Single-residue replacements in a nanobody against a SpoVT-AbrB domain-containing protein

The nanobody covered a helical surface of the SpoVT-AbrB domain-containing protein from Thiohalobacter thiocyanaticus, where a tyrosine and several aliphatic side chains lay among acidic residues and a histidine. All structures and binding outcomes described here came from computation, and none was measured in an experiment.

Target sequence: MPKLDSRRRITLPENLCKQAGLGPGDELACFLINDRITVTKAAPHDSRGHNLSSQVLAVYEHADRVFHSHEAAAEWMTSPQRGLGMHTPSDLLTSDEGIQQVDDLLGRIEHGDYS

Starting nanobody (VHH, 122 residues): QVQLVESGGGLVQAGGSLRLSCAASGLSISFLVMGWFRQAPGKEREFVAAIDFRGSTEYADSVKGRFTISRDNSKNTQYLQMNSLKPEDTAVYYCAARFIGGPAGEESYGYWGQGTQVTVSS

Modelled complex:
Amino acid sequence: MPKLDSRRRITLPENLCKQAGLGPGDELACFLINDRITVTKAAPHDSRGHNLSSQVLAVYEHADRVFHSHEAAAEWMTSPQRGLGMHTPSDLLTSDEGIQQVDDLLGRIEHGDYS
Amino acid sequence: QVQLVESGGGLVQAGGSLRLSCAASGLSISFLVMGWFRQAPGKEREFVAAIDFRGSTEYADSVKGRFTISRDNSKNTQYLQMNSLKPEDTAVYYCAARFIGGPAGEESYGYWGQGTQVTVSS
């Protein structure tokens, strides 16, 4: 019988893992539904447009905060940037890595990374 | 999220004019390419016009010289001025948007309004 330890870990029963198609190394997703913790295999190829759209929207909102001008933010987002190896920020927003690179650069600009 | 709401559709006689509006909320249109598409009954949806944040425009050949797309950033709204209307322009007109810098094409437009009916009587 699995026990939740002090670090919130349990050993999943082998028979349940086999029935659910879970194996070692699988990425898992956890949800709370009706006071039940549901554990499923993560869908690493589940790129519903909503999640990427939300991440991309957040990057544009971050640029708005950094530049305090919609036009200035849009100009920055569509111009080559040295901090991105002369790539254009808007061109990088097609992957998690590109989104993170742009957001990191915006954070460095926002926080005055001169020290 | 970004929401688009069209207005200004209606019935107009051939040769007349109509102005469509599309108000955006949830993001400045400075970060969007704003566009119009239309779909007549029994036909595929087709591109009509688009405008980017710098004011650069693109038009379908069937509407060039008659339609003018514009934007007003202070109202977060784009417009389609339709002149010299023909019965062939009868369709549901959809406001659509995609992020700046992305690929062109209908499949890149991730935000759509519900559409507004334009009917041109002969």

Residues are numbered sequentially along each chain, without an antibody numbering scheme. In the starting model, the binder's CDR1 lay against target Leu57, Tyr60, Asp64, His70, Ala73 and Ala74. CDR2 met target Ala74 and Glu75, with a salt bridge from binder Arg54 to the glutamate, and CDR3 covered target Val56, Tyr60, Ala74 and Thr78. Each trial made one replacement in the best design so far, called the current lead, and was compared with it.

Trial 1. F53L replaced the CDR2 phenylalanine that rested on target Ala74 and Glu75. The predicted effect was strongly unfavorable for binding, and the starting design remained the current lead. The variant could not be placed reliably on the target. Leucine kept the nonpolar character but may have lacked the breadth and reach of the ring.

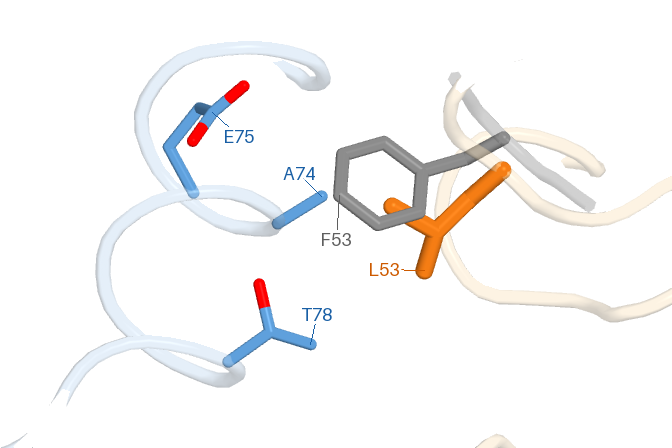
Close-up of F53L with target Ala74, Glu75 and Thr78, showing the old side chain in gray, the new one in orange and target residues in blue. Dashes in these pictures mark polar contacts in a single prediction; some don't hold up in repeat predictions, and the text doesn't count them.

Trial 2. G102Q added a side chain at a CDR3 glycine that had no consistent contact with the target. The variant's predicted affinity decreased, and it was set aside. No dependable binding mode emerged. The contacts did not explain the loss, although glycine may have allowed a loop conformation less accessible to glutamine.

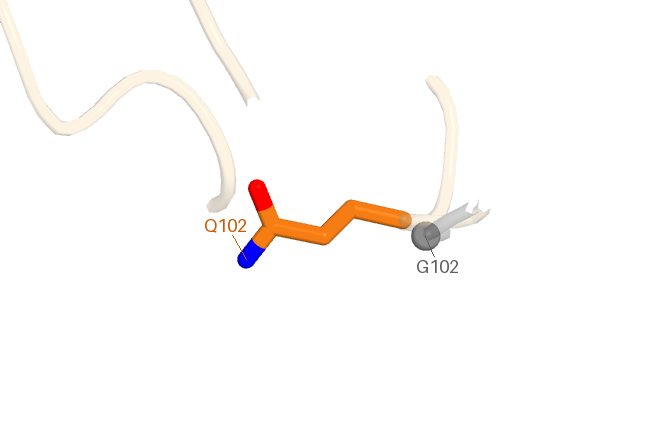
Close-up of G102Q, with no target residue near enough to be drawn.

Trial 3. F31L changed the CDR1 phenylalanine that lay against target Tyr60, Asp64, Ala73 and Ala74. The variant was expected to bind far less tightly than the current lead and was not kept. Its position on the target was uncertain. With the surrounding loop as it then stood, the smaller side chain may have fitted this site poorly.

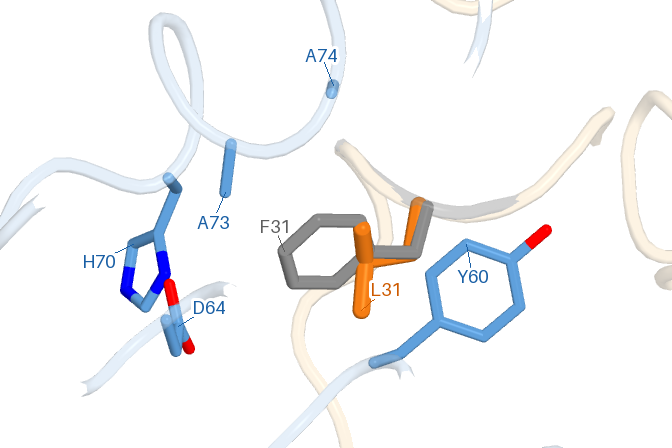
Close-up of F31L with target Tyr60, Asp64, His70, Ala73 and Ala74.

Trial 4. S28L enlarged the CDR1 serine that touched target His70. The prediction was that, if tested, it would come out far behind the current lead, so the serine stayed. Modelling produced no credible complex. The space beside the histidine may have been too restricted for a bulky side chain.

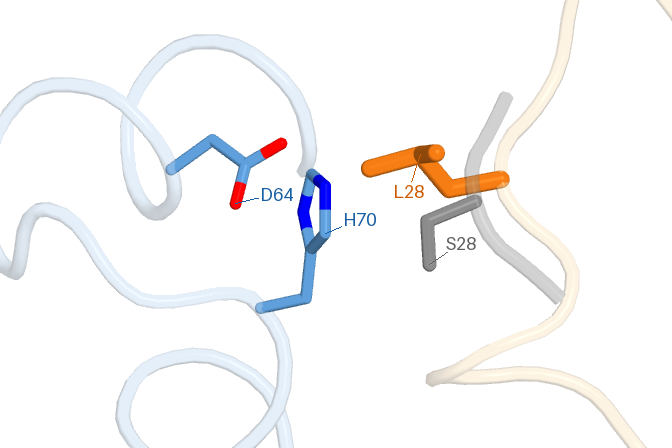
Close-up of S28L with target Asp64 and His70.

Trial 5. F99E put an acid in place of the CDR3 phenylalanine that contacted target Val56 and Tyr60. The computed effect on binding was strongly unfavorable, and the replacement was dropped. The variant found no well-defined placement. A carboxylate is costly to remove from water, and this largely nonpolar patch probably offered little in return for that cost or for the lost ring.

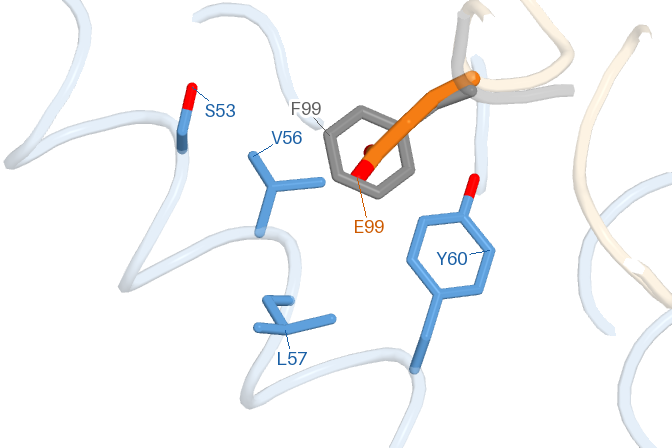
Close-up of F99E with target Ser53, Val56, Leu57 and Tyr60.

Trial 6. S30V replaced the other CDR1 serine that touched target His70. Predicted affinity for the target increased, and the variant became the current lead. Val30 kept the His70 contact and also reached target Glu71. The binder shifted, and in the new arrangement its Phe31 also met target His70 and its Phe99 met target Leu57. The compact, branched valine probably offered more nonpolar surface to the histidine ring and the carbon portion of the glutamate, although the shift itself may have contributed.

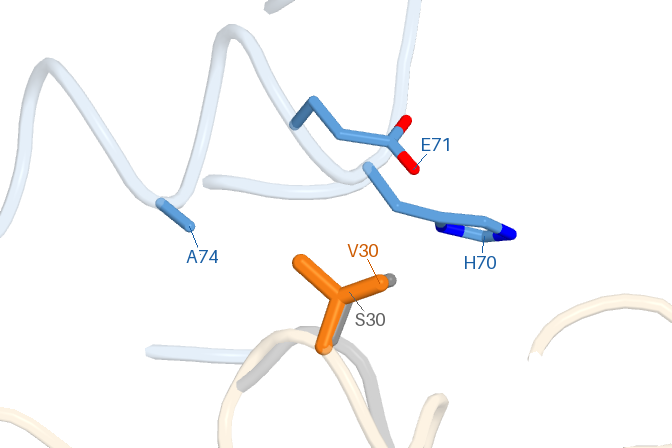
Close-up of S30V with target His70, Glu71 and Ala74.

Trial 7. F99G, made with Val30 in place, removed the binder side chain that now spanned target Val56, Leu57 and Tyr60. The variant was expected to bind much more weakly than the current lead and was discarded. No trustworthy pose was obtained. Since glycine brought no charge, the result suggested that losing the ring's packing was damaging in itself, though added loop flexibility could also have mattered.

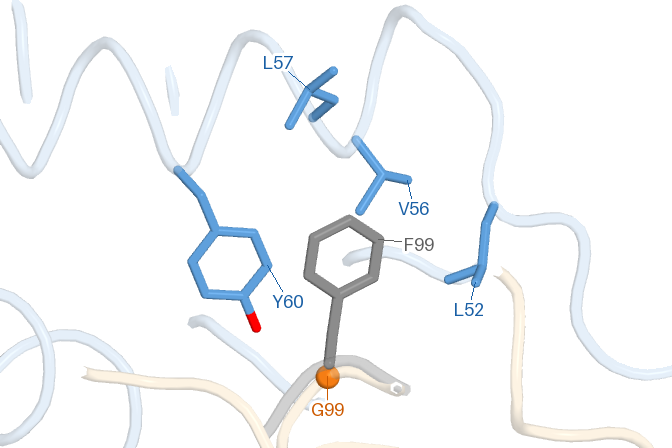
Close-up of F99G with target Leu52, Val56, Leu57 and Tyr60.

Trial 8. F31L was tried again, now alongside Val30, where binder Phe31 touched target Tyr60, Asp64, His70, Ala73 and Ala74. If tested, the variant was predicted to come out far ahead of the current lead, and it took over that role, carrying S30V+F31L. Leu31 gave up His70 but kept the other contacts. The binder shifted again, and its Leu27 gained a contact with target Glu61. The smaller side chain may have let CDR1 settle more closely against the helices. This variant differed from that of trial 3 only at position 30, so the predicted benefit of leucine depended on its neighbor.

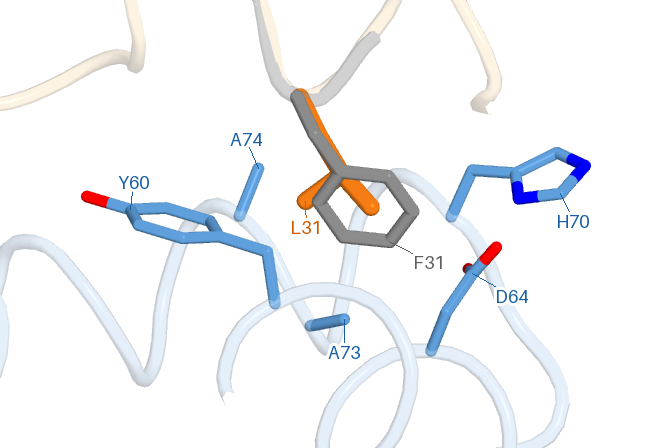
Close-up of F31L with target Tyr60, Asp64, His70, Ala73 and Ala74.

Trial 9. L31H placed a polar ring where binder Leu31 met target Tyr60, Asp64, Ala73 and Ala74. The modelled effect was strongly unfavorable for binding, and leucine was retained. His31 touched the same residues and added a hydrogen bond to Asp64. The binder moved, however: its Val30 gained target Ala74, while its Leu27 lost target Glu61 and its Ile100 lost Ala74. The hydrogen bond apparently did not repay the partial burial of a polar ring and the disturbed packing elsewhere.

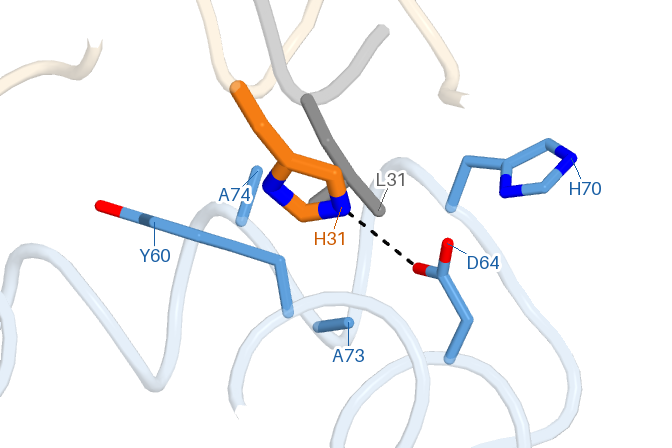
Close-up of L31H with target Tyr60, Asp64, His70, Ala73 and Ala74.

Trial 10. V30F substituted an aromatic ring for the binder valine lying against target His70 and Glu71. Computed affinity fell sharply, and the current lead was unchanged. The model did not settle on a convincing complex. Taken with trial 6, this suggested that the site rewarded a little nonpolar bulk but had no room for a phenyl ring.

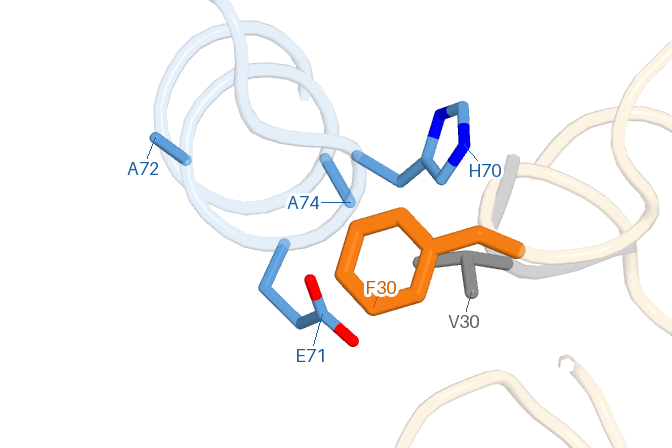
Close-up of V30F with target His70, Glu71, Ala72 and Ala74.

Trial 11. F99Y added a hydroxyl to the binder ring that covered target Val56, Leu57 and Tyr60. The variant was expected to bind far less tightly than the current lead and was not carried forward. Its orientation on the target was unresolved. The hydroxyl may have crowded the site or been buried without a partner. Together with the glutamate and glycine results, this pointed to a preference for a large, wholly nonpolar side chain of the right shape.

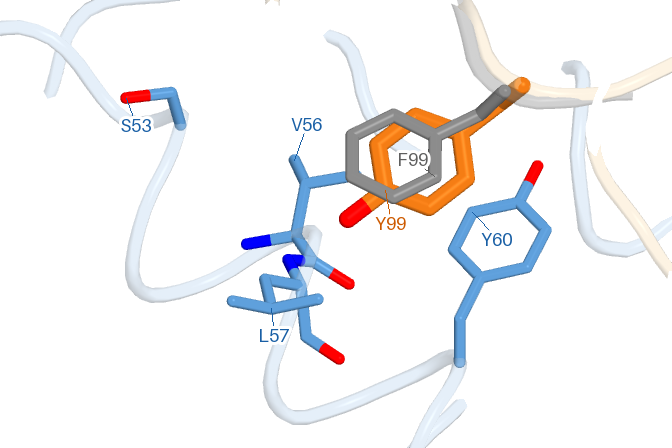
Close-up of F99Y with target Ser53, Val56, Leu57 and Tyr60.

Trial 12. F53R introduced a positive charge at the CDR2 position that rested on target Ala74 and Glu75. The prediction placed it far behind the current lead, should it be tested, and phenylalanine stayed. Arg53 did not pair with Glu75. In a shifted pose it formed a salt bridge with target Asp96 and a hydrogen bond with target Gln100, while binder Val30 lost target Glu71. These polar contacts apparently could not make up for the original packing. As with leucine in trial 1, the absence of the flat ring was a plausible cause.

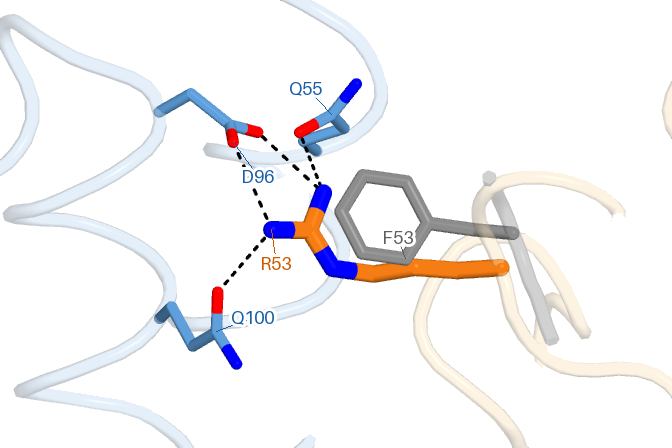
Close-up of F53R with target Gln55, Asp96 and Gln100.

Trial 13. I100E changed the CDR3 isoleucine that lay against target Ala74 and Thr78 and hydrogen-bonded through its backbone to target Tyr60. The predicted effect on binding was strongly unfavorable, and the replacement was rejected. No reliable pose remained. Glutamate could in principle have made the same backbone bond, so the likelier cause was a charge sitting where nonpolar packing had been.

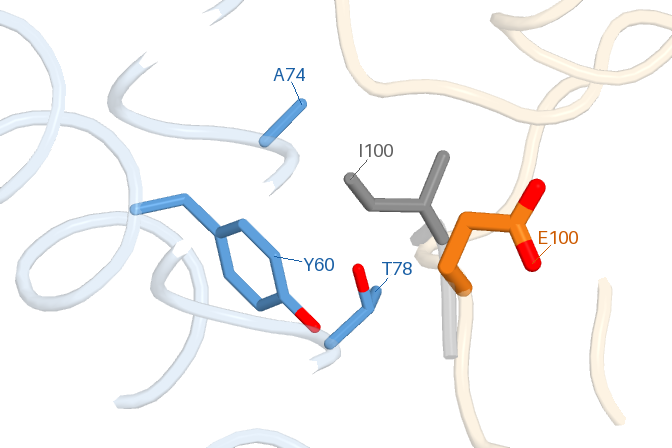
Close-up of I100E with target Tyr60, Ala74 and Thr78.

Trial 14. S28R placed a long, basic side chain at the binder serine beside target His70. Modelled affinity decreased greatly, and the current lead stood. The variant could not be positioned with confidence. Although target Asp64 was nearby as a possible partner, arginine, like leucine before it, may have been too large for this position.

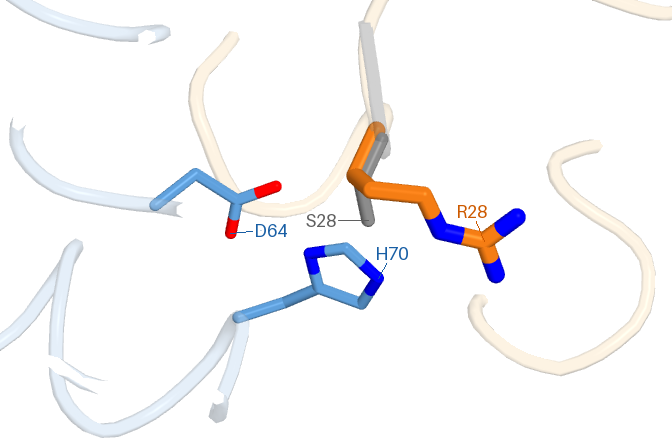
Close-up of S28R with target Asp64 and His70.

Trial 15. S28D put a short, acidic side chain at the same serine next to target His70. The variant was expected to bind much less tightly than the current lead and was also set aside. Its binding mode was poorly defined. Repulsion from target Asp64 was possible, but nonpolar, basic and acidic replacements had all fared badly here. The simplest shared explanation was a need for serine's small size or for its hydroxyl.

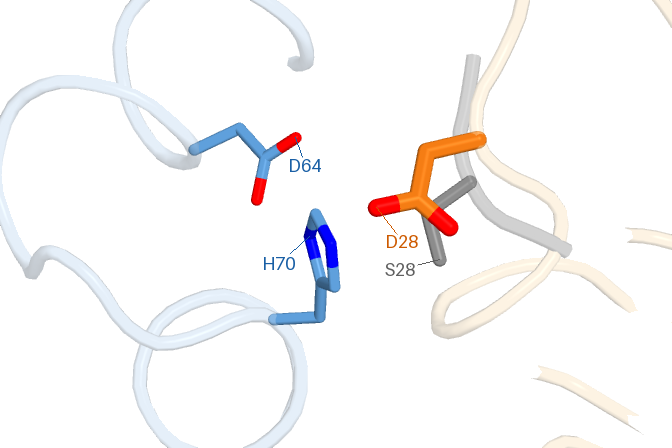
Close-up of S28D with target Asp64 and His70.

Trial 16. L31K exchanged the binder leucine that met target Tyr60, Asp64, Ala73 and Ala74 for a lysine. If tested, it was predicted to finish far behind the current lead, and leucine was kept. No convincing placement was found. As with histidine, the prospect of pairing with Asp64 seemed not to offset putting a polar group against the tyrosine and alanines.

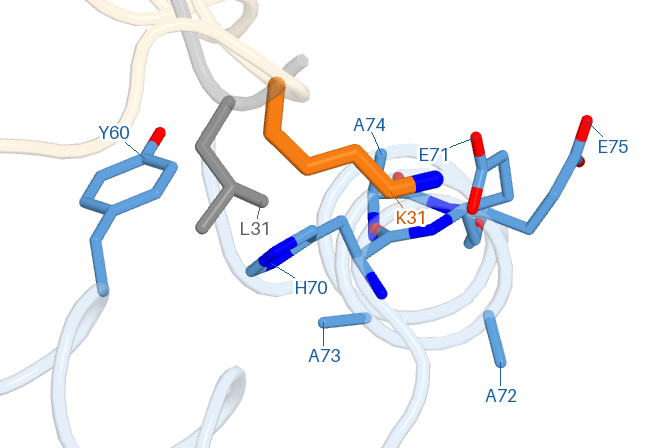
Close-up of L31K with target Tyr60, His70, Glu71, Ala73, Ala74 and Glu75.

The best design overall was that of trial 8, S30V+F31L. It was predicted to bind far better than the starting nanobody, and its interface was modelled with moderate confidence.

Final sequence: QVQLVESGGGLVQAGGSLRLSCAASGLSIVLLVMGWFRQAPGKEREFVAAIDFRGSTEYADSVKGRFTISRDNSKNTQYLQMNSLKPEDTAVYYCAARFIGGPAGEESYGYWGQGTQVTVSS

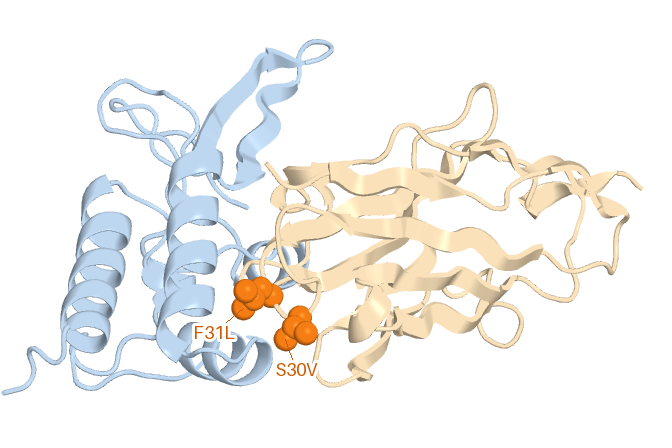
The whole final complex, with the target in pale blue, the binder in pale orange and the side chains of S30V+F31L as orange spheres.

For this target, the predictions favored closely fitted nonpolar side chains. In CDR1, they favored a compact valine at position 30 against target His70 and Glu71, with leucine at 31 against target Tyr60, Asp64, Ala73 and Ala74. Leucine helped beside Val30 but not beside Ser30. Position 28, next to target His70, was best left as serine.

In CDR2 and CDR3, the predictions favored phenylalanine at 53 over target Ala74 and Glu75, phenylalanine at 99 over target Val56, Leu57 and Tyr60, and isoleucine at 100 against target Ala74 and Thr78, with its backbone bonded to Tyr60. Glycine was preferred to glutamine at 102. Binder Leu27, on target Leu57, Tyr60 and Glu61, and the salt bridge from binder Arg54 to target Glu75 completed the interface, but neither residue was varied.

The predictions disfavored extra bulk at 28, a phenyl ring at 30, loss of the ring at 53 or 99, and the polar or charged groups tried at 31, 53, 99 and 100. Despite the acidic residues on this surface, neither a new hydrogen bond nor a new salt bridge improved predicted binding when it came at the expense of existing packing.